# Editing a nanobody against a Bacteroidota/Chlorobiota HMA domain-containing protein

Target, the HMA domain-containing protein: MKTLQFKTNINCGGCIKAVTPTLNQEAGVGNWQVDTTSPDKILTVTSDQLTAEQVVQAVEKAGFNIAAA

Starting nanobody (both chains are numbered sequentially): QVQLQESGGGLVQAGGSLRLSCAASGSIADAILVGWYRQAPGKQRELVAAISRRGFINYANSVKGRFTISRDNAANTVYLQMNSLKPEDTAVYYCNVLEEEDPFGPVQYWGQGTQVTVSS

Every structure and binding outcome here is a computer prediction, not a measurement.

## Arg53Tyr, Arg54Asn, Ile57Met and Asn96Ile

Q: With the starting nanobody as the baseline, what do Arg53Tyr, Arg54Asn and Ile57Met in CDR2 and Asn96Ile in CDR3 do together?

A: Predicted binding is greatly reduced, and the variant cannot be reliably placed on the target. In the baseline, Arg53 forms a salt bridge with target Glu53 and Arg54 rests against target Gln57, while Ile57 and Asn96 only graze the surface. Losing both positive charges beside an acidic helix may hurt, but no edit can be singled out.

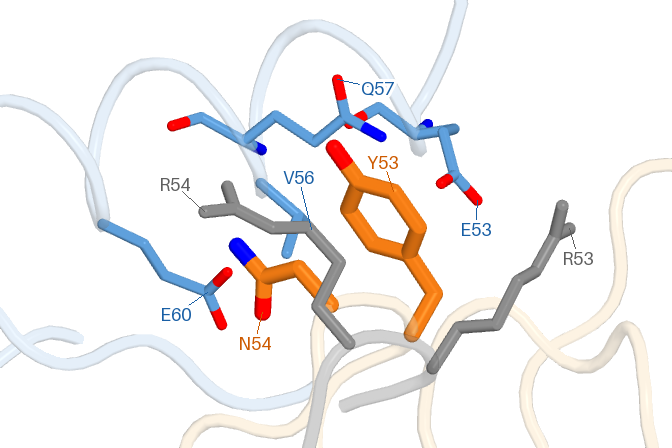
Arg53Tyr and Arg54Asn laid onto the baseline pose near target Glu53, Val56, Gln57 and Glu60, with old side chains gray, new ones orange and target residues blue. Only one of the repeated predictions is pictured each time, with dashes for its possible hydrogen bonds; the discussion ignores those that don't recur across predictions.

## Ile32Val

Q: What happens with Ile32Val in CDR1?

A: Predicted binding is improved, and this variant becomes the baseline. Valine meets the same target helix residues as isoleucine, Ala52, Glu53 and Val56, and the neighboring binder Leu33 now also reaches target Phe6. The shorter side chain may let the loop settle closer to this largely nonpolar patch.

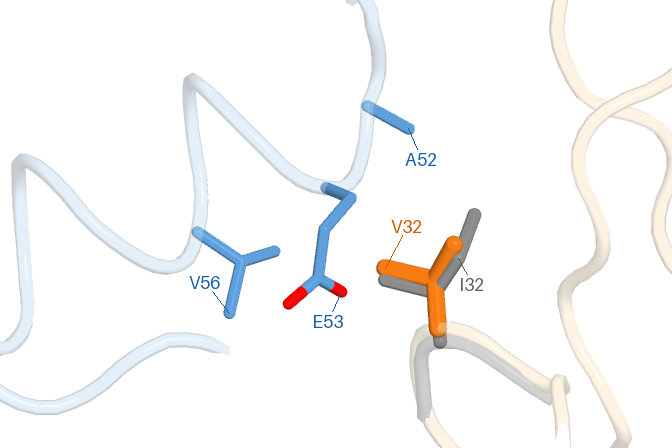
Ile32Val with target Ala52, Glu53 and Val56.

## Gly105Ser

Q: How does Gly105Ser in CDR3 fare?

A: It reduces predicted binding and is dropped. Serine, like glycine, only brushes target Lys2. Elsewhere, binder Phe104 gains contact with target Thr51, but binder Tyr37 and Pro106 lose their packing against target Ala68 and Ala52, respectively. The cost seems to come from a shift in the surrounding fit.

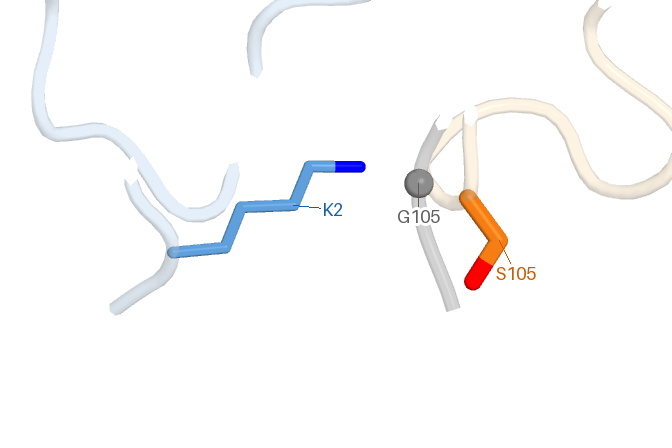
Gly105Ser with target Lys2.

## Leu33Gly, Arg53Trp, Asn96Tyr and Gly105Pro

Q: What comes of combining Leu33Gly, Arg53Trp, Asn96Tyr and Gly105Pro, spread over all three CDRs?

A: Predicted binding is sharply reduced, with no dependable model of the complex. Glycine removes the leucine side chain that covers target Phe6, Val56 and Ala67, and tryptophan puts a bulky, uncharged ring beside target Glu53. Either could be costly, as could the two CDR3 edits, although those positions have little direct contact.

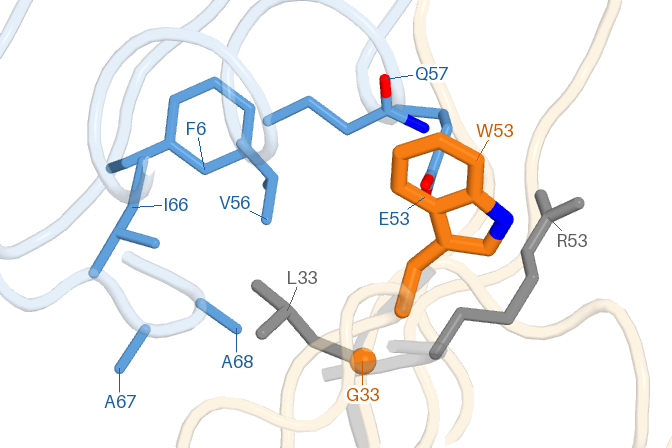
Leu33Gly and Arg53Trp laid onto the baseline pose near target Phe6, Glu53, Val56 and Ala67.

## Asn58Tyr

Q: What is the effect of Asn58Tyr in CDR2?

A: The edit improves predicted binding and joins Val32 in the baseline. Asparagine lies against target Asn65 alone. Tyrosine spreads over target Thr8, Asn9, Asn65, Ile66 and Ala67 and hydrogen-bonds to the Thr8 backbone. A broad ring with a polar tip appears to suit this spot, where two target strands run into loops and offer both a packing surface and exposed backbone.

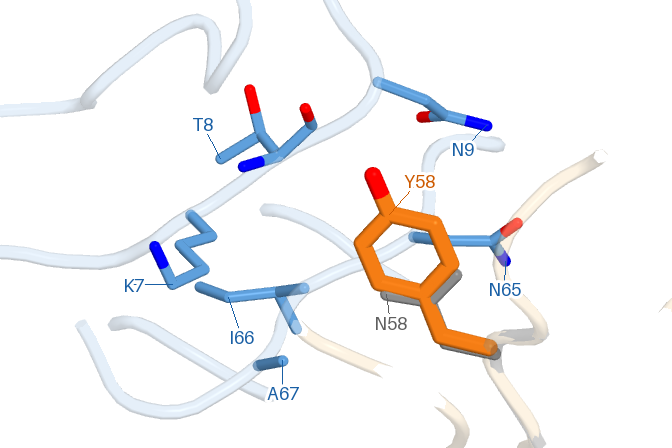
Asn58Tyr with target Thr8, Asn9, Asn65, Ile66 and Ala67.

## Val34Thr

Q: Where does Val34Thr in CDR1 lead?

A: Predicted binding is essentially unchanged, so Val34 stays. Neither residue keeps up any contact with the target, and the two are similar in shape, which probably explains the indifference.

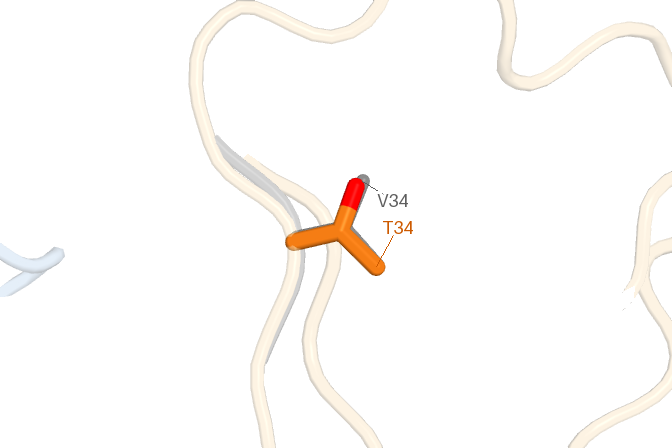
Val34Thr, with no target residue near enough to be drawn.

## Arg54Lys, Phe56Met, Asn96Ser and Phe104Leu

Q: How do Arg54Lys and Phe56Met in CDR2 fare alongside Asn96Ser and Phe104Leu in CDR3?

A: Together they leave predicted binding much reduced and the binding arrangement uncertain. In the baseline, Arg54 leans on target Gln57 and Phe56 on target Glu60, while Asn96 and Phe104 just skim target Ala68 and Lys2. The edits are chemically mild, and these contacts do not explain so large a loss.

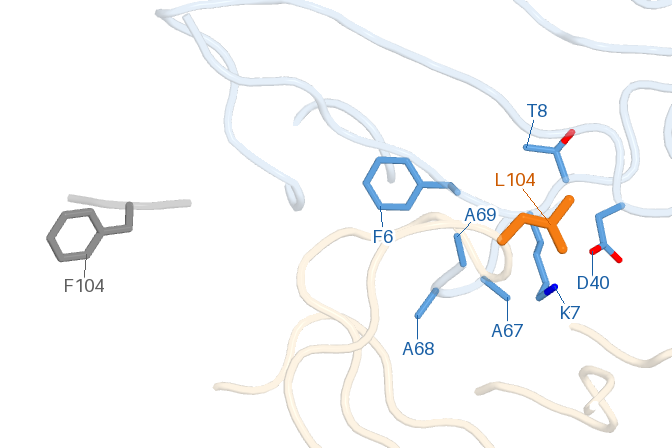
Phe104Leu laid onto the baseline pose, with target residues including Phe6, Lys7, Ala68 and Ala69.

## Asp30Ser, Val32Leu, Tyr58Asn and Gly105Thr

Q: What follows from Asp30Ser and Val32Leu in CDR1, Tyr58Asn in CDR2 and Gly105Thr in CDR3?

A: Predicted binding is greatly reduced. Leu32 no longer reaches target Val56. Asn58 keeps target Asn65 and bonds to the Ile66 backbone, but gives up the tyrosine's wide footprint and its bond to Thr8. Ser30 and Thr105 have no lasting contact.

Binder Phe104 gains contacts with target Lys2 and Thr51, but binder Arg53 and Pro106 lose packing, and binder Glu100 comes close to the like-charged target Glu53. Undoing both earlier gains probably contributes to the drop.

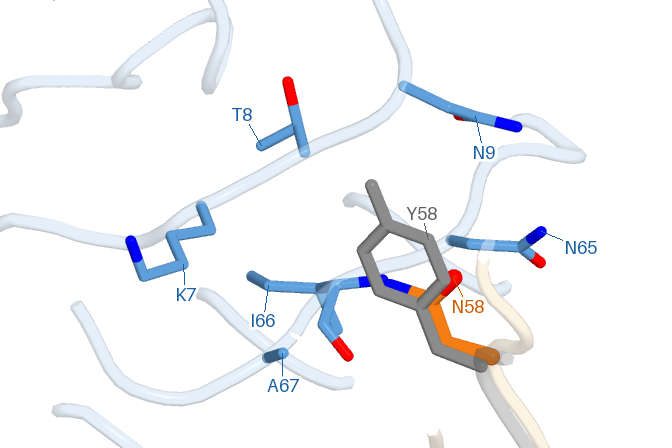
Tyr58Asn with target Thr8, Asn9, Asn65, Ile66 and Ala67.

## Phe56His

Q: What does Phe56His in CDR2 do?

A: It leaves predicted binding about level and is not kept. Histidine lies against target Glu60 just as phenylalanine does. Its more polar ring finds no hydrogen bond or salt bridge there, so the swap seems to offer nothing new.

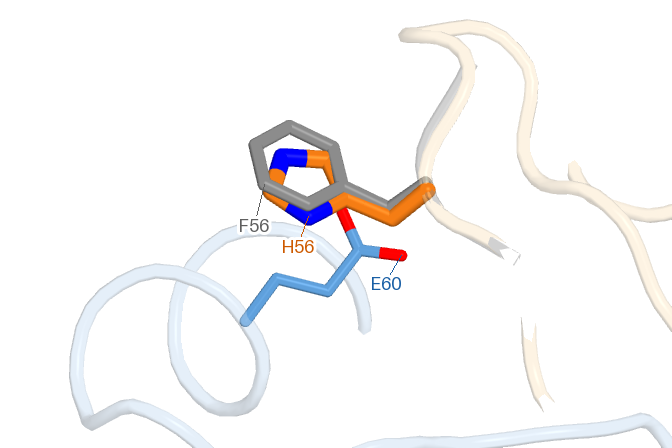
Phe56His with target Glu60.

## Val32Leu, Arg53Lys, Tyr58Phe and Asn96Ser

Q: What is the result of Val32Leu, Arg53Lys, Tyr58Phe and Asn96Ser together?

A: A large reduction in predicted binding, with no trustworthy placement of the nanobody. Phenylalanine lacks the hydroxyl that presumably bonds to the target Thr8 backbone, and leucine reshapes the contact with the target helix. Lysine keeps a positive charge for target Glu53, and position 96 is peripheral. The hydroxyl's own worth cannot be read from this mixture.

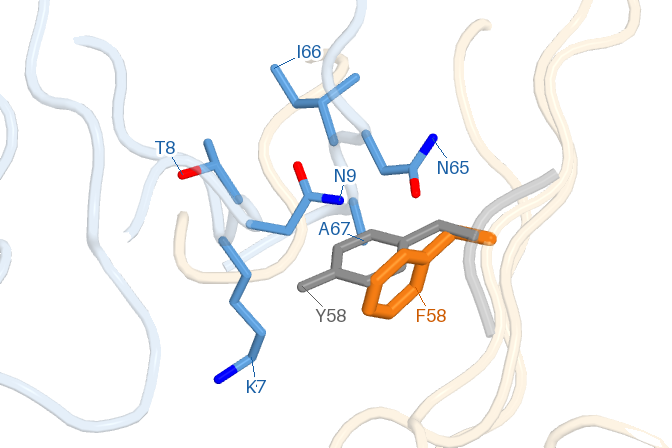
Tyr58Phe laid onto the baseline pose near target Thr8, Asn9, Asn65, Ile66 and Ala67.

## Phe56Gly, Glu99Met, Pro103Ser and Gly105Thr

Q: What happens when Phe56Gly in CDR2 accompanies Glu99Met, Pro103Ser and Gly105Thr in CDR3?

A: Predicted binding is improved, and all four edits enter the baseline. The edited residues themselves touch little: Gly56 retains only a trace of the contact with target Glu60, Met99 and Ser103 stay off the target, and Thr105 grazes target Lys2.

The gains lie nearby. The backbones of binder Ile57 and Phe104 now hydrogen-bond to target Asn65 and Lys2, respectively, and binder Leu33 takes over from Leu98 against target Ala68. The loops may have reseated, though no single edit can be credited. Since serine alone at 105 reduces predicted binding, the effect there may depend on the residue and its neighbors.

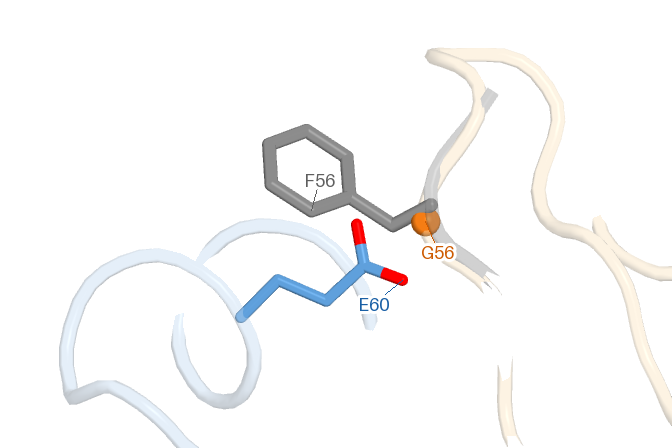
Phe56Gly with target Glu60.

## Tyr58Asn

Q: How does Tyr58Asn fare by itself in this baseline?

A: Predicted binding is reduced, and tyrosine stays. Asparagine touches target Asn65 and Ile66 but loses Thr8, Asn9 and Ala67, along with the hydrogen bond to Thr8. Binder Ile57 also loses its bond to target Asn65, and the return of binder Leu98 to target Ala68 does not compensate. Asparagine seems too short to span the site.

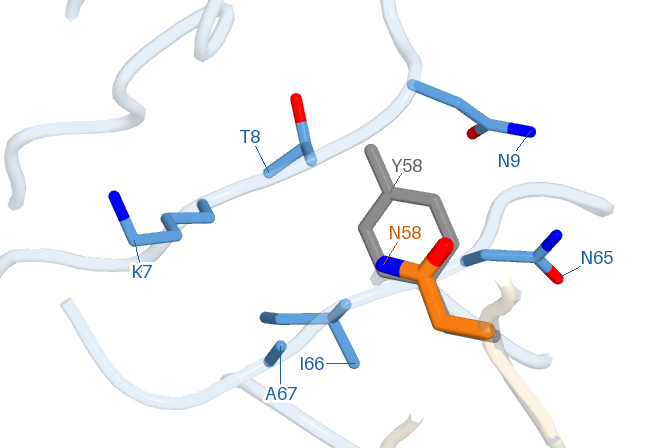
Tyr58Asn with target Thr8, Asn9, Asn65, Ile66 and Ala67.

## Tyr58Gln

Q: And what of Tyr58Gln at the same CDR2 position?

A: This edit also reduces predicted binding. Glutamine reaches target Thr8, Asn65 and Ile66 and hydrogen-bonds to the backbone of Ile66 and Ala67. However, the Asn9 contact, the Thr8 bond and binder Ile57's bond to target Asn65 all disappear. New hydrogen bonds from a flexible amide apparently cannot replace the ring's coverage and reach.

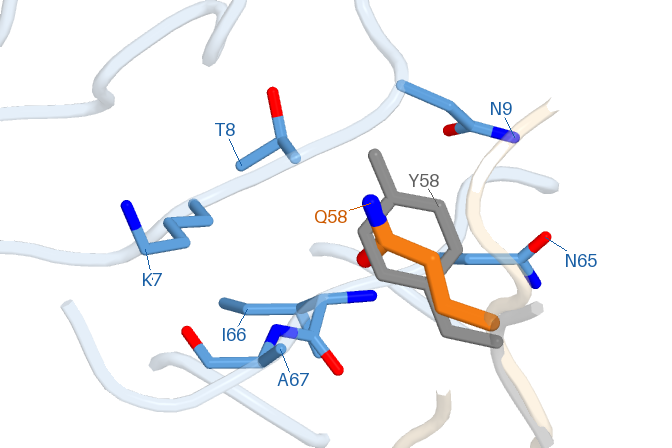
Tyr58Gln with target Thr8, Asn9, Asn65, Ile66 and Ala67.

## Ser52Gln

Q: What does Ser52Gln in CDR2 bring?

A: Reduced predicted binding, so serine is retained. Serine hydrogen-bonds to target Glu60. Glutamine trades that for packing against target Glu60, Asn65 and Ile66 and a bond to the Ile66 backbone. Binder Arg53 and Arg54 gain backbone bonds to Glu60, while binder Ile57 loses its bond to Asn65. The added contacts do not explain a decline, but the longer side chain may push CDR2 into a poorer position.

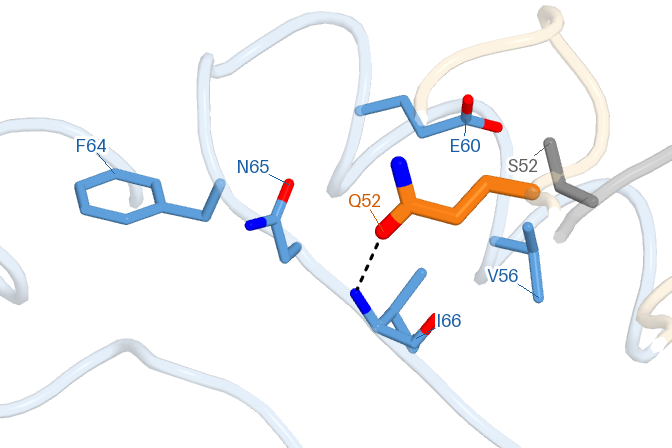
Ser52Gln with target Val56, Glu60, Phe64, Asn65 and Ile66.

## Arg53Lys, Tyr58Ser, Leu98Ile and Phe104Ser

Q: How do Arg53Lys and Tyr58Ser in CDR2 combine with Leu98Ile and Phe104Ser in CDR3?

A: The set greatly reduces predicted binding. Lys53 preserves the salt bridge to target Glu53, and Ile98 settles against target Ala68. Ser58, however, holds only target Asn65 and the Ile66 backbone, and Ser104 loses target Thr51 and the bond to Lys2, which passes to binder Ser103. Binder Leu33, Tyr37 and Ala50 each lose a contact on the target's strands, although Tyr37 gains one with Ala68. Removing two aromatic rings plausibly loosens the whole interface.

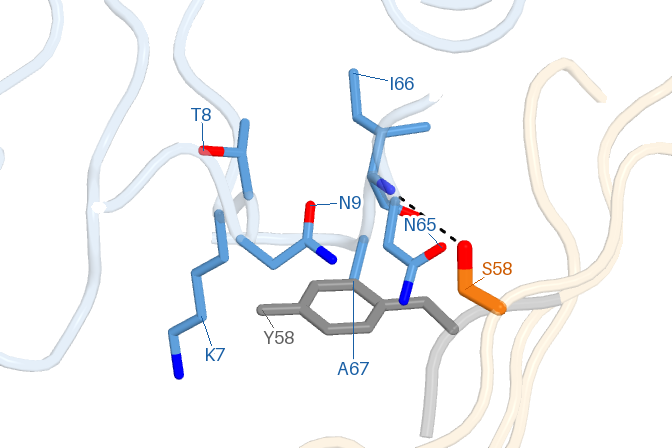
Tyr58Ser with target Thr8, Asn9, Asn65, Ile66 and Ala67.

## Leu33Val, Arg53Asn, Arg54Ser and Tyr58Glu

Q: What happens with Leu33Val in CDR1 plus Arg53Asn, Arg54Ser and Tyr58Glu in CDR2?

A: Predicted binding is steeply reduced, and no reliable complex emerges. Valine shortens the side chain covering target Phe6, Val56, Ala67 and Ala68. The arginines facing target Glu53 and Gln57 are gone, and a negative charge replaces the ring beside target Thr8. Any of these could contribute.

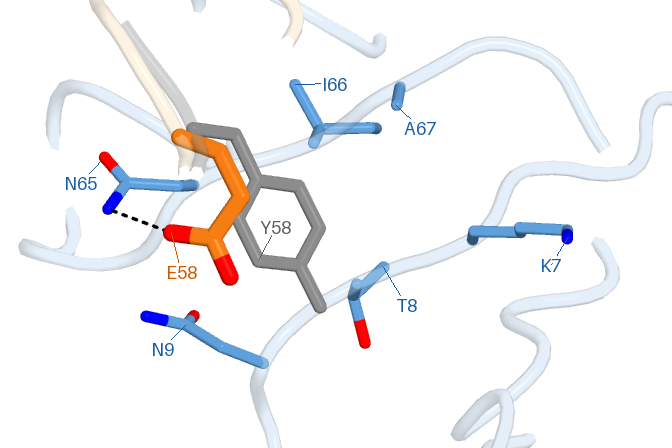
Tyr58Glu with target Thr8, Asn9, Asn65, Ile66 and Ala67.

## Arg53Lys

Q: What does Arg53Lys in CDR2 do alone?

A: Predicted binding is virtually unchanged, and arginine stays. Lysine still lies against target Glu53, though without the salt bridge, and binder Leu98 regains target Ala68. This suggests that the salt bridge itself is dispensable, at least while a long, positive side chain remains.

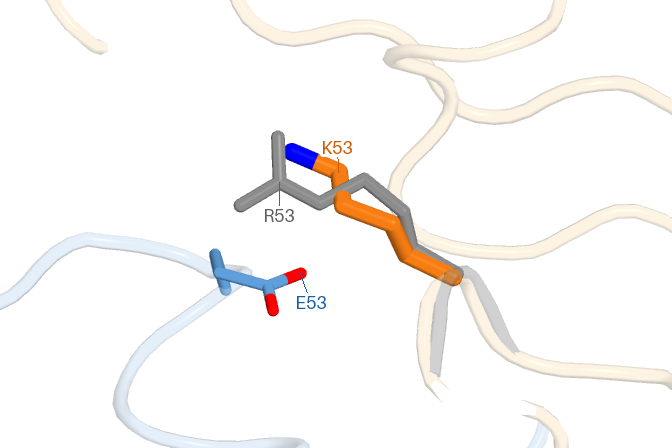
Arg53Lys with target Glu53.

## Leu33Phe, Arg53Tyr, Asn96Gln and Leu98Gln

Q: How does the variant with Leu33Phe, Arg53Tyr, Asn96Gln and Leu98Gln fare?

A: Its predicted binding is heavily reduced, and its position on the target is unresolved. Phenylalanine may crowd the nonpolar patch that Leu33 fills, and tyrosine removes the charge facing target Glu53. Gln98 brings a polar group where leucine skims target Phe6, Ala52 and Ala68, while position 96 has only a faint contact with Ala68. Their separate effects are unknown.

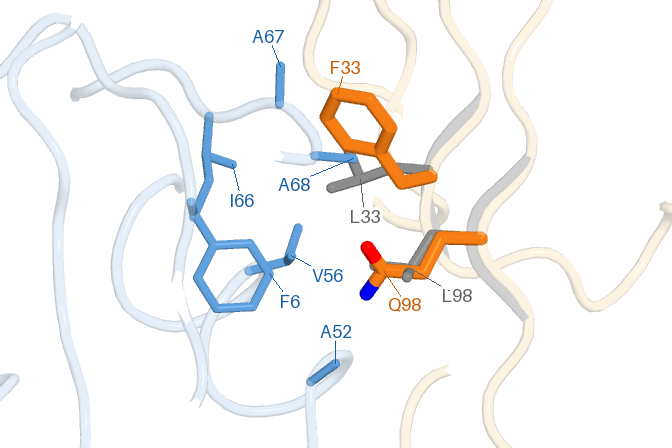
Leu33Phe and Leu98Gln laid onto the baseline pose near target Phe6, Ala52, Val56, Ala67 and Ala68.

## What the target wants from a binder

The best design carries Ile32Val, Phe56Gly, Asn58Tyr, Glu99Met, Pro103Ser and Gly105Thr. Its predicted binding is greatly improved over the start, with moderate confidence in the modelled interface.

Its sequence: QVQLQESGGGLVQAGGSLRLSCAASGSIADAVLVGWYRQAPGKQRELVAAISRRGGIYYANSVKGRFTISRDNAANTVYLQMNSLKPEDTAVYYCNVLMEEDSFTPVQYWGQGTQVTVSS

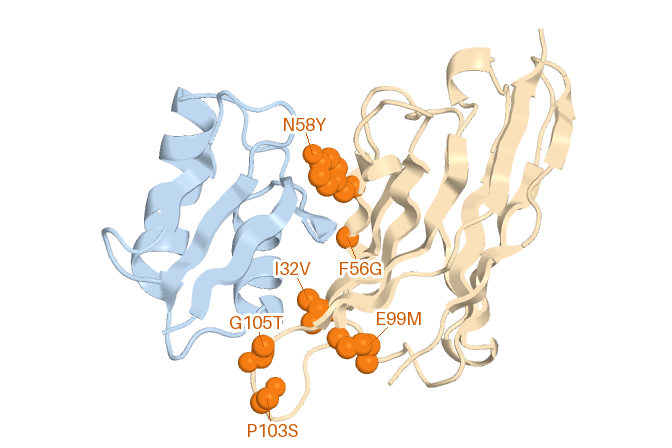
The whole final complex, with the target pale blue, the binder pale orange and side chains that differ from the start as orange spheres.

The predictions most clearly favor tyrosine at binder position 58, spanning target Thr8, Asn9 and Asn65 to Ala67 and bonding to the Thr8 backbone. They also favor compact valine at 32 against the target helix and small, hydrogen-bonding serine at 52 beside target Glu60. Arginine and lysine serve about equally at 53, facing target Glu53, while 56 needs no ring in the final combination.

Binder Leu33 covers the nonpolar patch of target Phe6, Val56, Ala67 and Ala68, although it is never edited alone. Unedited binder residues supply further support: Tyr37, Leu47 and Ala50 on the target's strands, Glu100 bonding to the backbone of target Ala52 and Glu53, and Pro106 against target Leu4 and Ala52.

The predictions argue against smaller polar residues at 58, glutamine at 52 and a lone serine edit at 105. Every variant that replaces Leu33 or Asn96, or removes the charge at 53, fares far worse, but always with other edits present, so these are only cautions. Extra hydrogen bonds do not ensure better predicted binding here, and side chains sized to their sites appear to matter more.